Target, small ribosomal subunit protein uS9 from Alphaproteobacteria: MAGDAPDADAAAIAQSPSAPLREQELDAQGRAYATGRRKDATARVWIKPGKGKITINGRDQEQYFARPTLRLIINQPFGITSREGQYDVIATVRGGGLSGQAGAVKHGISQALSKFEPELRSTVKAAGFLTRDSRVVERKKYGRAKARRSFQFSKR

Starting binder, a 79-residue minibinder: NELIEQFEKDFIEINADSEEDKEKYRKAFEILKELGPDASDEEVEEALETIEGVSDSMAVQFKFFAKVFRKMLKEAAAQ

Here is the predicted structure of the unmutated complex.
């Protein structure tokens, strides 16, 4: 037992989905683990049920990512899945700059969340949060040039 | 507003890999500024659909970041 907080209740609750598209992938402490990357930055991310506490390299996210716009971006996976305030996140980051590290954490949270709640994977994947670049979901919308002719006042 | 400009800059840097994609995000932010904070979700979604070449995943992202950005615009206008 390398764990610190007891998570056995979360692991026990999560263990018997009979028909999901994918199985839960939890560690021995009942946490979902994933790595994330953005440019030269990497992140190791663990999530568990909680109250929304995010810790980065041993510091609260407000201390590590002092710029609030980065924190807004990191939290997007919870926003798109309607899971704000339902998970605690522990992450370690290295490499790149703060923006790249924020992107790596976002990517890692997205993957860990899809492991903890497999039914959320399709939502997270549709937003492109599970890939390191956007080309994996490269189907374009149909052309809209004709449809916007009546709103031609916004040019420059 | 420095916060609004900083959000746009950070969002684009983190989420776009090519200059083509960055330009689509810039157009989205310009549309959101033009519509202002009081536009309905349907008006915002319809206006963002005028941007050509948007992938399905980018369209989903526009929907969610637009809510955050419009709240920032509303707070700035209330100042």
């Amino acid at each position: 037992m390398a764990g610190d907080a007891p998570d056995a209740d979360a692991a026990a609750i999560a263990q018997s989905p009979s028909a999901p598209l994918r199985e839960q992938e939890l560690d021995a402490q009942g946490r979902a683990y994933a790595t994330g990357r953005r440019k030269d930055a990497t992140a190791r991310v663990w999530i568990k049920p909680g109250k929304g506490k995010i810790t980065i390299n041993g510091r609260d996210q407000e201390q590590y990512f002092a710029r609030p716009t980065l924190r807004l971006i990191i939290n997007q996976p919870f926003g798109i899945t309607s899971r704000e305030g339902q998970y605690d996140v522990i992450a370690t980051v290295r490499g790149g700059g703060l923006s790249g590290q924020a992107g790596a954490v976002k990517h890692g949270i997205s993957q860990a969340l899809s492991k903890f709640e497999p039914e959320l994977r399709s939502t997270v994947k549709a937003a492109g949060f599970l890939t390191r670049d956007s080309r994996v979901v490269e189907r374009k919308k149909y052309g809209r040039a004709k449809a916007r002719r009546s709103f031609q006042f916004s040019k420059r | 507003n420095e916060l609004i400009e900083q959000f746009e800059k950070d969002f684009i840097e983190i989420n776009a890999d090519s200059e083509e994609d960055k330009e689509k995000y810039r157009k989205a932010f310009e549309i959101l500024k033009e519509l202002g904070p009081d536009a309905s979700d349907e008006e915002v979604e319809e206006a963002l659909e005028t941007i050509e070449g948007v992938s399905d995943s980018m369209a989903v992202q526009f929907k969610f970041f637009a809510k955050v950005f419009r709240k920032m615009l509303k707070e700035a206008a209330a100042q």

The site on the target combines a largely nonpolar helical surface (T69, L70, L72, I73, I80), a patch around A126, A127 and F129, and basic residues including R38, R67 and K106. The starting binder meets it with helix 1, the following loop and helix 4. All structures and binding effects described here are computed, not measured. Each design is compared with the parent sequence, the best one found up to that point. Mutations are always in the binder.

## Design 1: F7H and F64V

With F7H and F64V, the binder is predicted to bind more weakly. In helix 1, F7 lies against target T69, L72 and I73, whereas histidine reaches only T69. In helix 4, V64 still meets target I80, and the binder repositions. Reduced nonpolar coverage is a plausible cause, though either mutation could be responsible.

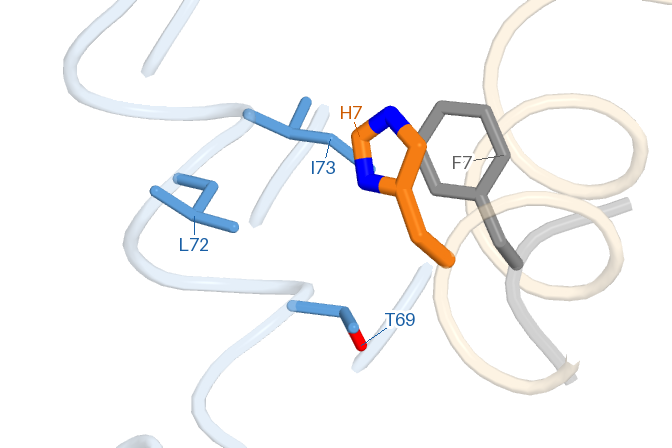
F7H beside target T69, L72 and I73, with the old side chain in gray, the new one in orange and target residues in blue. The close-ups each come from a single predicted structure, whose polar contacts are dashed; the text counts only contacts that most of the models share.

## Design 2: I4L and F64W

I4L with F64W is predicted to bind more tightly. Position 4 in helix 1 makes no lasting contact with the target before or after. F64 meets only target I80, while tryptophan also covers Q76 and G79 in an adjusted pose. The larger ring probably suits the room left by glycine, although I4L may contribute. Both mutations enter the parent sequence.

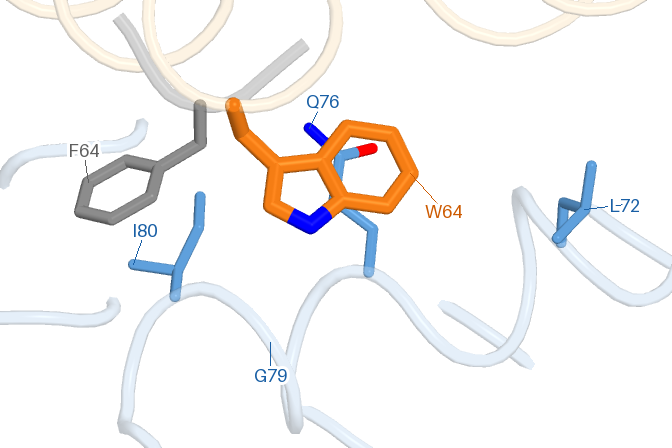
F64W with target L72, Q76, G79 and I80.

## Design 3: L3F and E52T

Predicted binding is about the same after L3F and E52T, and neither is kept. Phenylalanine extends position 3 from target T69 to P68 and L72, while the loop mutation E52T removes a glancing contact with target R144. The binder shifts and its D10 no longer rests against T69, which may offset the added coverage.

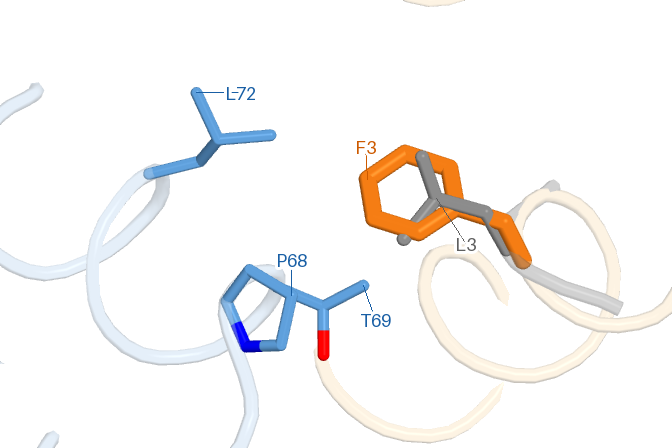
L3F with target P68, T69 and L72.

## Design 4: I31D and S57T

The I31D and S57T variant is predicted to bind more weakly and is discarded. In a changed pose, T57 adds target G128 to serine's contact with A127, and binder Q61 gains a hydrogen bond to the A127 backbone. These gains do not explain the result. Position 31 stays off the interface, but replacing a nonpolar side chain with a charge may unsettle helix 2.

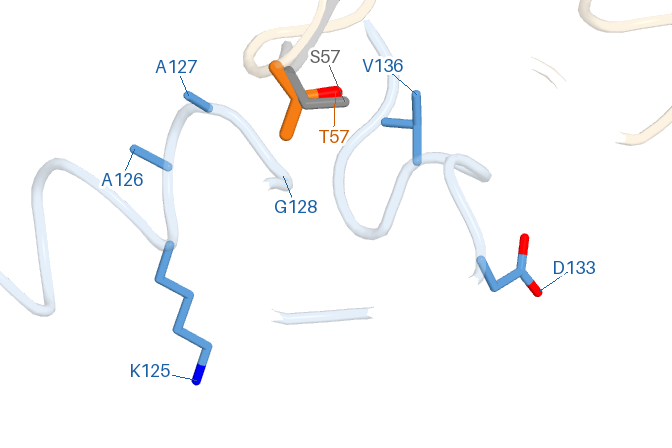
S57T with target K125, A126, A127, G128, D133 and V136.

## Design 5: E23A and V60I

Together, E23A and V60I are predicted to tighten binding. V60 touches target A127, and the longer isoleucine reaches A126 as well, with some repositioning of the binder. An extra carbon plausibly fits these small nonpolar residues, though A23, away from the target, may also help by favoring helix 2. Both are carried forward.

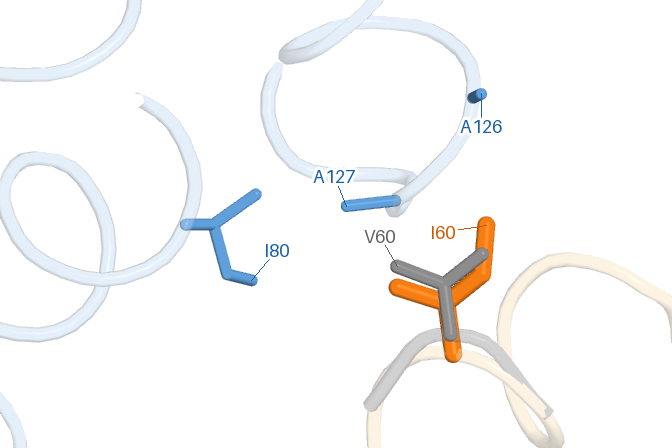
V60I with target I80, A126 and A127.

## Design 6: D17R and S57F

D17R with S57F is predicted to bind much more weakly. Loop residue D17 forms a salt bridge with target R38, whereas arginine only grazes T131 and D133. F57 touches target A127 and G128, the binder moves, and its Q61 bonds to the A127 backbone. Reversing the charge near R38 is a likely cost, but the bulk of F57 may also matter.

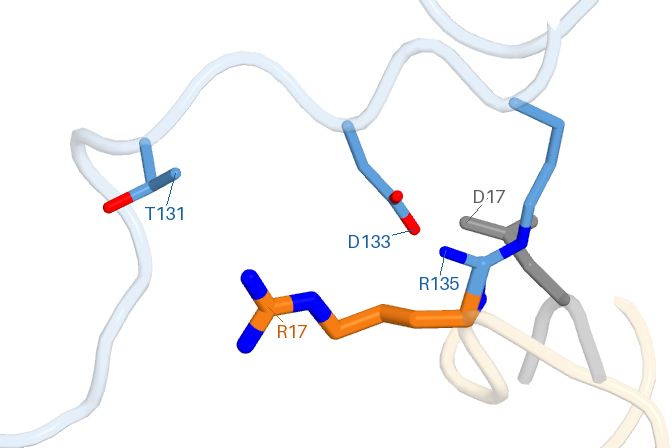
D17R with target T131, D133 and R135, the old binder laid onto the new pose.

## Design 7: Q6K and F7E

Much weaker binding is predicted for Q6K with F7E, and the binder cannot be placed reliably. In the parent sequence, Q6 lies against target R67 and T69, and F7 covers T69, L72 and I73. Lysine beside an arginine and glutamate on a nonpolar surface could each be unfavorable.

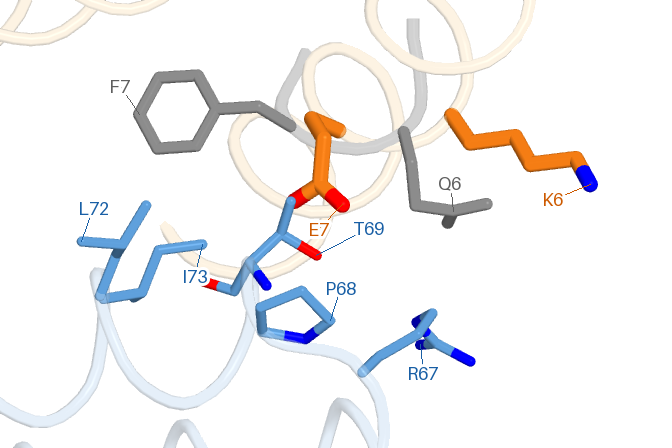
F7E and Q6K laid onto the earlier pose, with target R67, P68, T69, L72 and I73.

## Design 8: N15Q and W64S

The pair N15Q and W64S is predicted to bind much more weakly. Q15 retains asparagine's hydrogen bond to target K106 and adds bonds to Q76 and, through the backbone, S134. Serine, however, only brushes Q76 and I80, where tryptophan rested against both and against L72. Binder Q61 and V68 gain contacts, while Q6, E13 and S57 lose some. The new polar bonds apparently cannot make up for the missing ring.

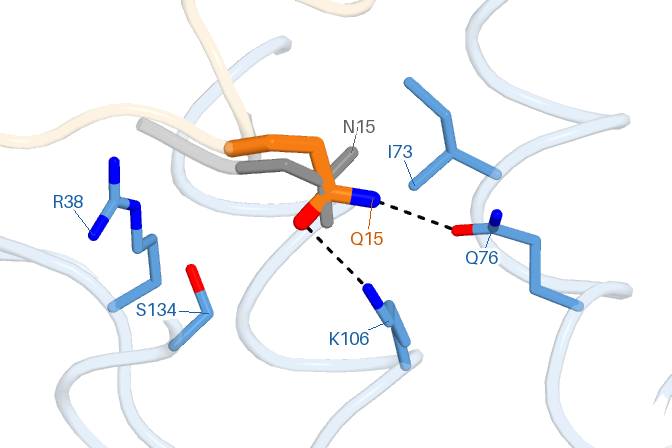
N15Q with target R38, I73, Q76, K106 and S134.

## Design 9: I14H and V68W

Combining I14H and V68W gives much weaker predicted binding and no dependable placement. In the parent sequence, I14 nestles against target I73 and S99 while its backbone bonds to R38, and V68 just reaches target L72. A polar ring may fit poorly at position 14, or tryptophan may crowd the interface.

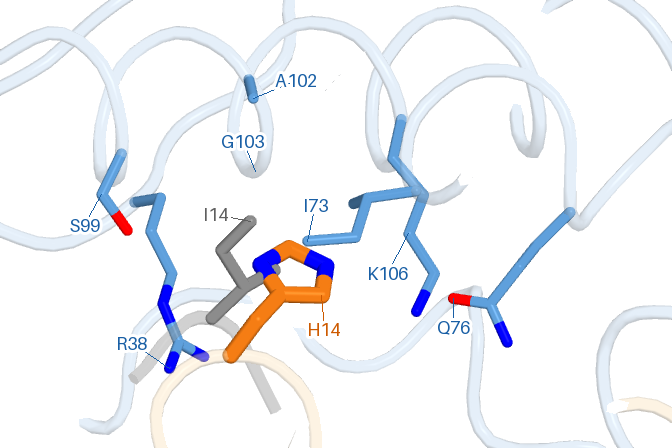
I14H with target R38, I73, Q76, S99, A102, G103 and K106.

## Design 10: K22R and D56E

K22R and D56E leave predicted binding essentially unchanged and are not retained. Both preserve charge, at positions that do not engage the target in the parent sequence. E56 now skims target A126, and binder E13 loses its salt bridge to target K39.

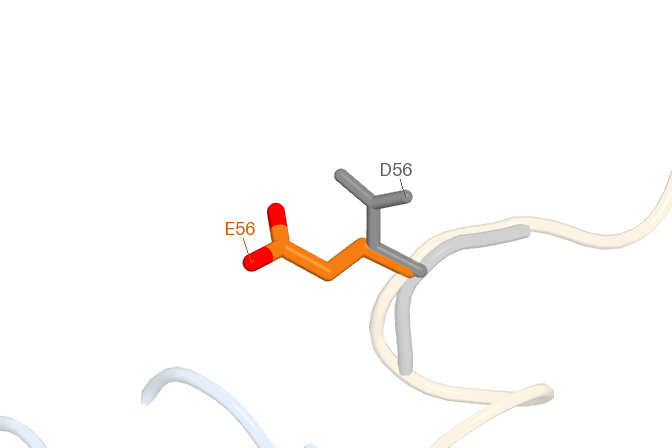
D56E, with no target residue near enough to be drawn.

## Design 11: D56Q and F65M

The binder carrying D56Q and F65M is predicted to bind more tightly and becomes the parent sequence. Neither helix 4 position holds a contact with the target before or after, and binder F7 loses touch with target L72. The contacts do not explain the gain, which may arise within the binder.

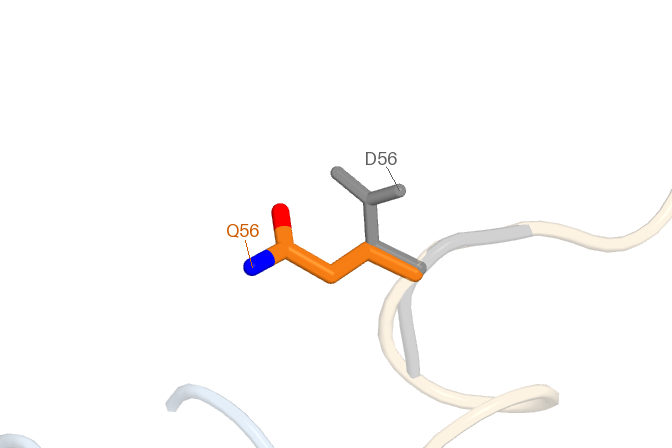
D56Q, with the old binder laid onto the new pose and no target residue near enough to be drawn.

## Design 12: Y25F and F62Q

Tighter binding is predicted with Y25F and F62Q, and both are kept. These positions, in helices 2 and 4, remain off the interface. Binder Q61 trades a hydrogen bond with target Q76 for one with the A127 backbone. That bond also appears in designs predicted to bind more weakly, so an indirect effect on the binder's fold may matter more.

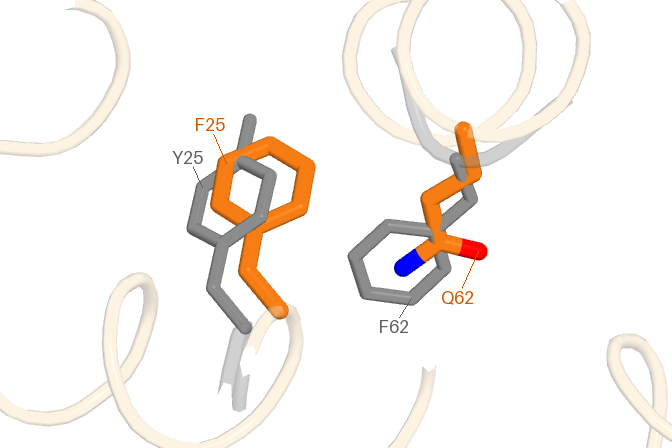
Y25F and F62Q, with no target residue near enough to be drawn.

## Design 13: F11A and W64F

F11A with W64F is predicted to bind much more weakly. F11 sits against target I73, which alanine scarcely reaches. F64 keeps target G79 and I80 but gives up tryptophan's contacts with L72 and Q76, although binder V68 now meets L72. Both mutations shrink side chains over the same target helix, and probably leave it less well covered.

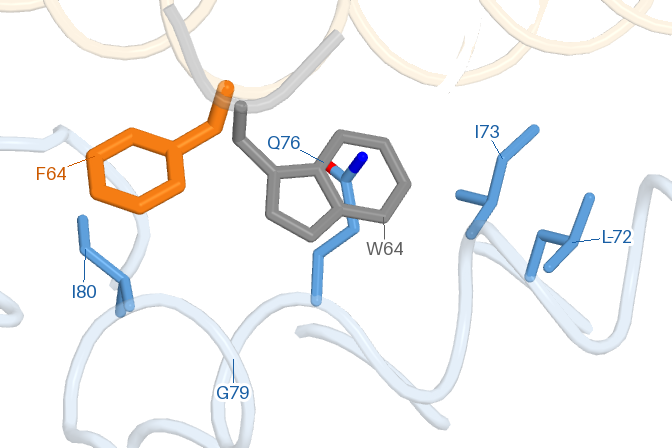
W64F with target L72, I73, Q76, G79 and I80.

## Design 14: L3M and S57P

L3M and S57P make little difference to predicted binding, so the parent sequence stands. M3 settles against target P68, where leucine only grazed P68 and T69. Proline preserves serine's contact with target A127, and is perhaps tolerated because it is compact and lies early in helix 4.

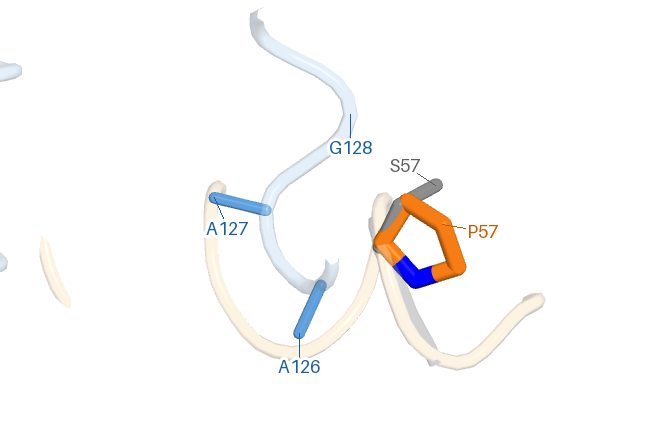
S57P with target A126, A127 and G128.

## Design 15: F7L and I14M

With F7L and I14M, the binder is predicted to bind much more weakly. L7 keeps target T69 and I73 but loses L72. M14 retains isoleucine's contacts, including the backbone bond to target R38, and adds A102. Both replacements are nonpolar, which suggests that shape matters at one or both positions.

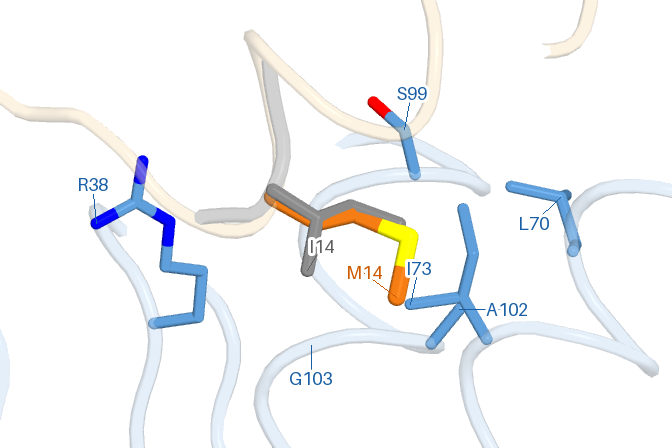
I14M with target R38, L70, I73, S99, A102 and G103.

## Design 16: A16E and D17M

The loop mutations A16E and D17M are predicted to weaken binding and are not kept. As the binder shifts, position 16 exchanges its backbone bond to target R38 for contact with that residue and a hydrogen bond to the D133 backbone. M17 loses the R38 salt bridge and finds no new partner. As with D17R, the missing bridge is a plausible cause.

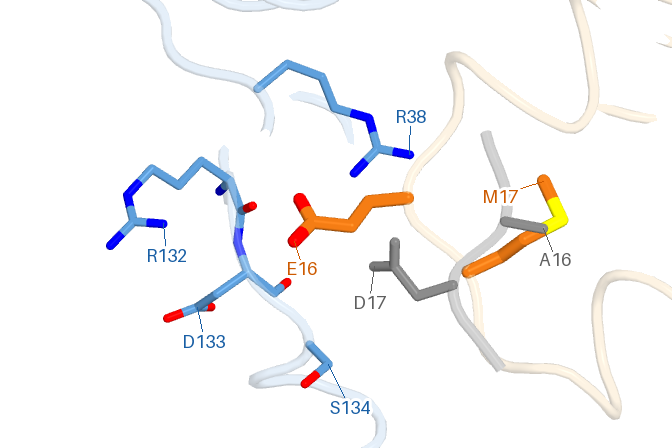
A16E and D17M with target R38, R132, D133 and S134, the old binder laid onto the new pose.

## Final sequence and interface preferences

The best sequence overall comes from design 12: NELLEQFEKDFIEINADSEEDKAKFRKAFEILKELGPDASDEEVEEALETIEGVSQSMAIQQKWMAKVFRKMLKEAAAQ

It carries I4L, E23A, Y25F, D56Q, V60I, F62Q, F64W and F65M. It is predicted to bind much more tightly than the starting binder, with a confidently modelled interface.

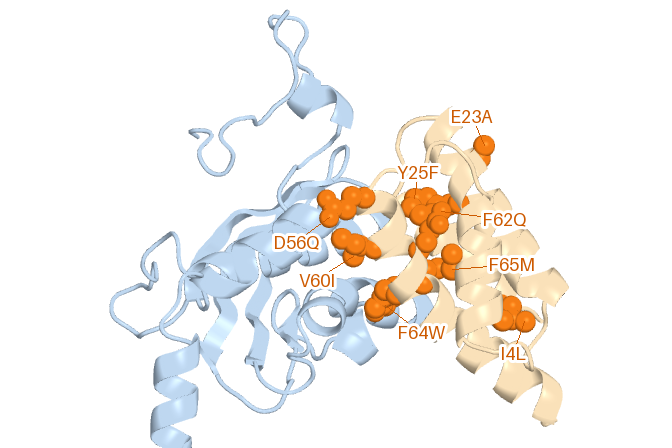
The final complex, with the target in pale blue, the binder in pale orange and side chains that differ from the start as orange spheres.

Because mutations come in pairs, preferences at single positions are inferences. The predictions favor large nonpolar side chains over the target surface from T69 to I80: binder F7 and F11, the branched I14 between target I73 and S99, and W64 across L72, Q76, G79 and I80. Beside target A126 and A127, they favor isoleucine at binder position 60 and accept serine or proline at 57.

Polar contacts surround this core. Binder D10 and D17 form salt bridges with target R67 and R38, E13 pairs with K39, and N15 and Q61 hydrogen bond to K106 and the A127 backbone. The binder backbone at 13, 14 and 16 also holds R38.

The predictions argue against smaller or polar residues at binder positions 7, 11 and 64, against histidine or methionine at 14, and against losing the acid at 17. Added contacts alone do not ensure tighter predicted binding, and positions away from the target can also affect it.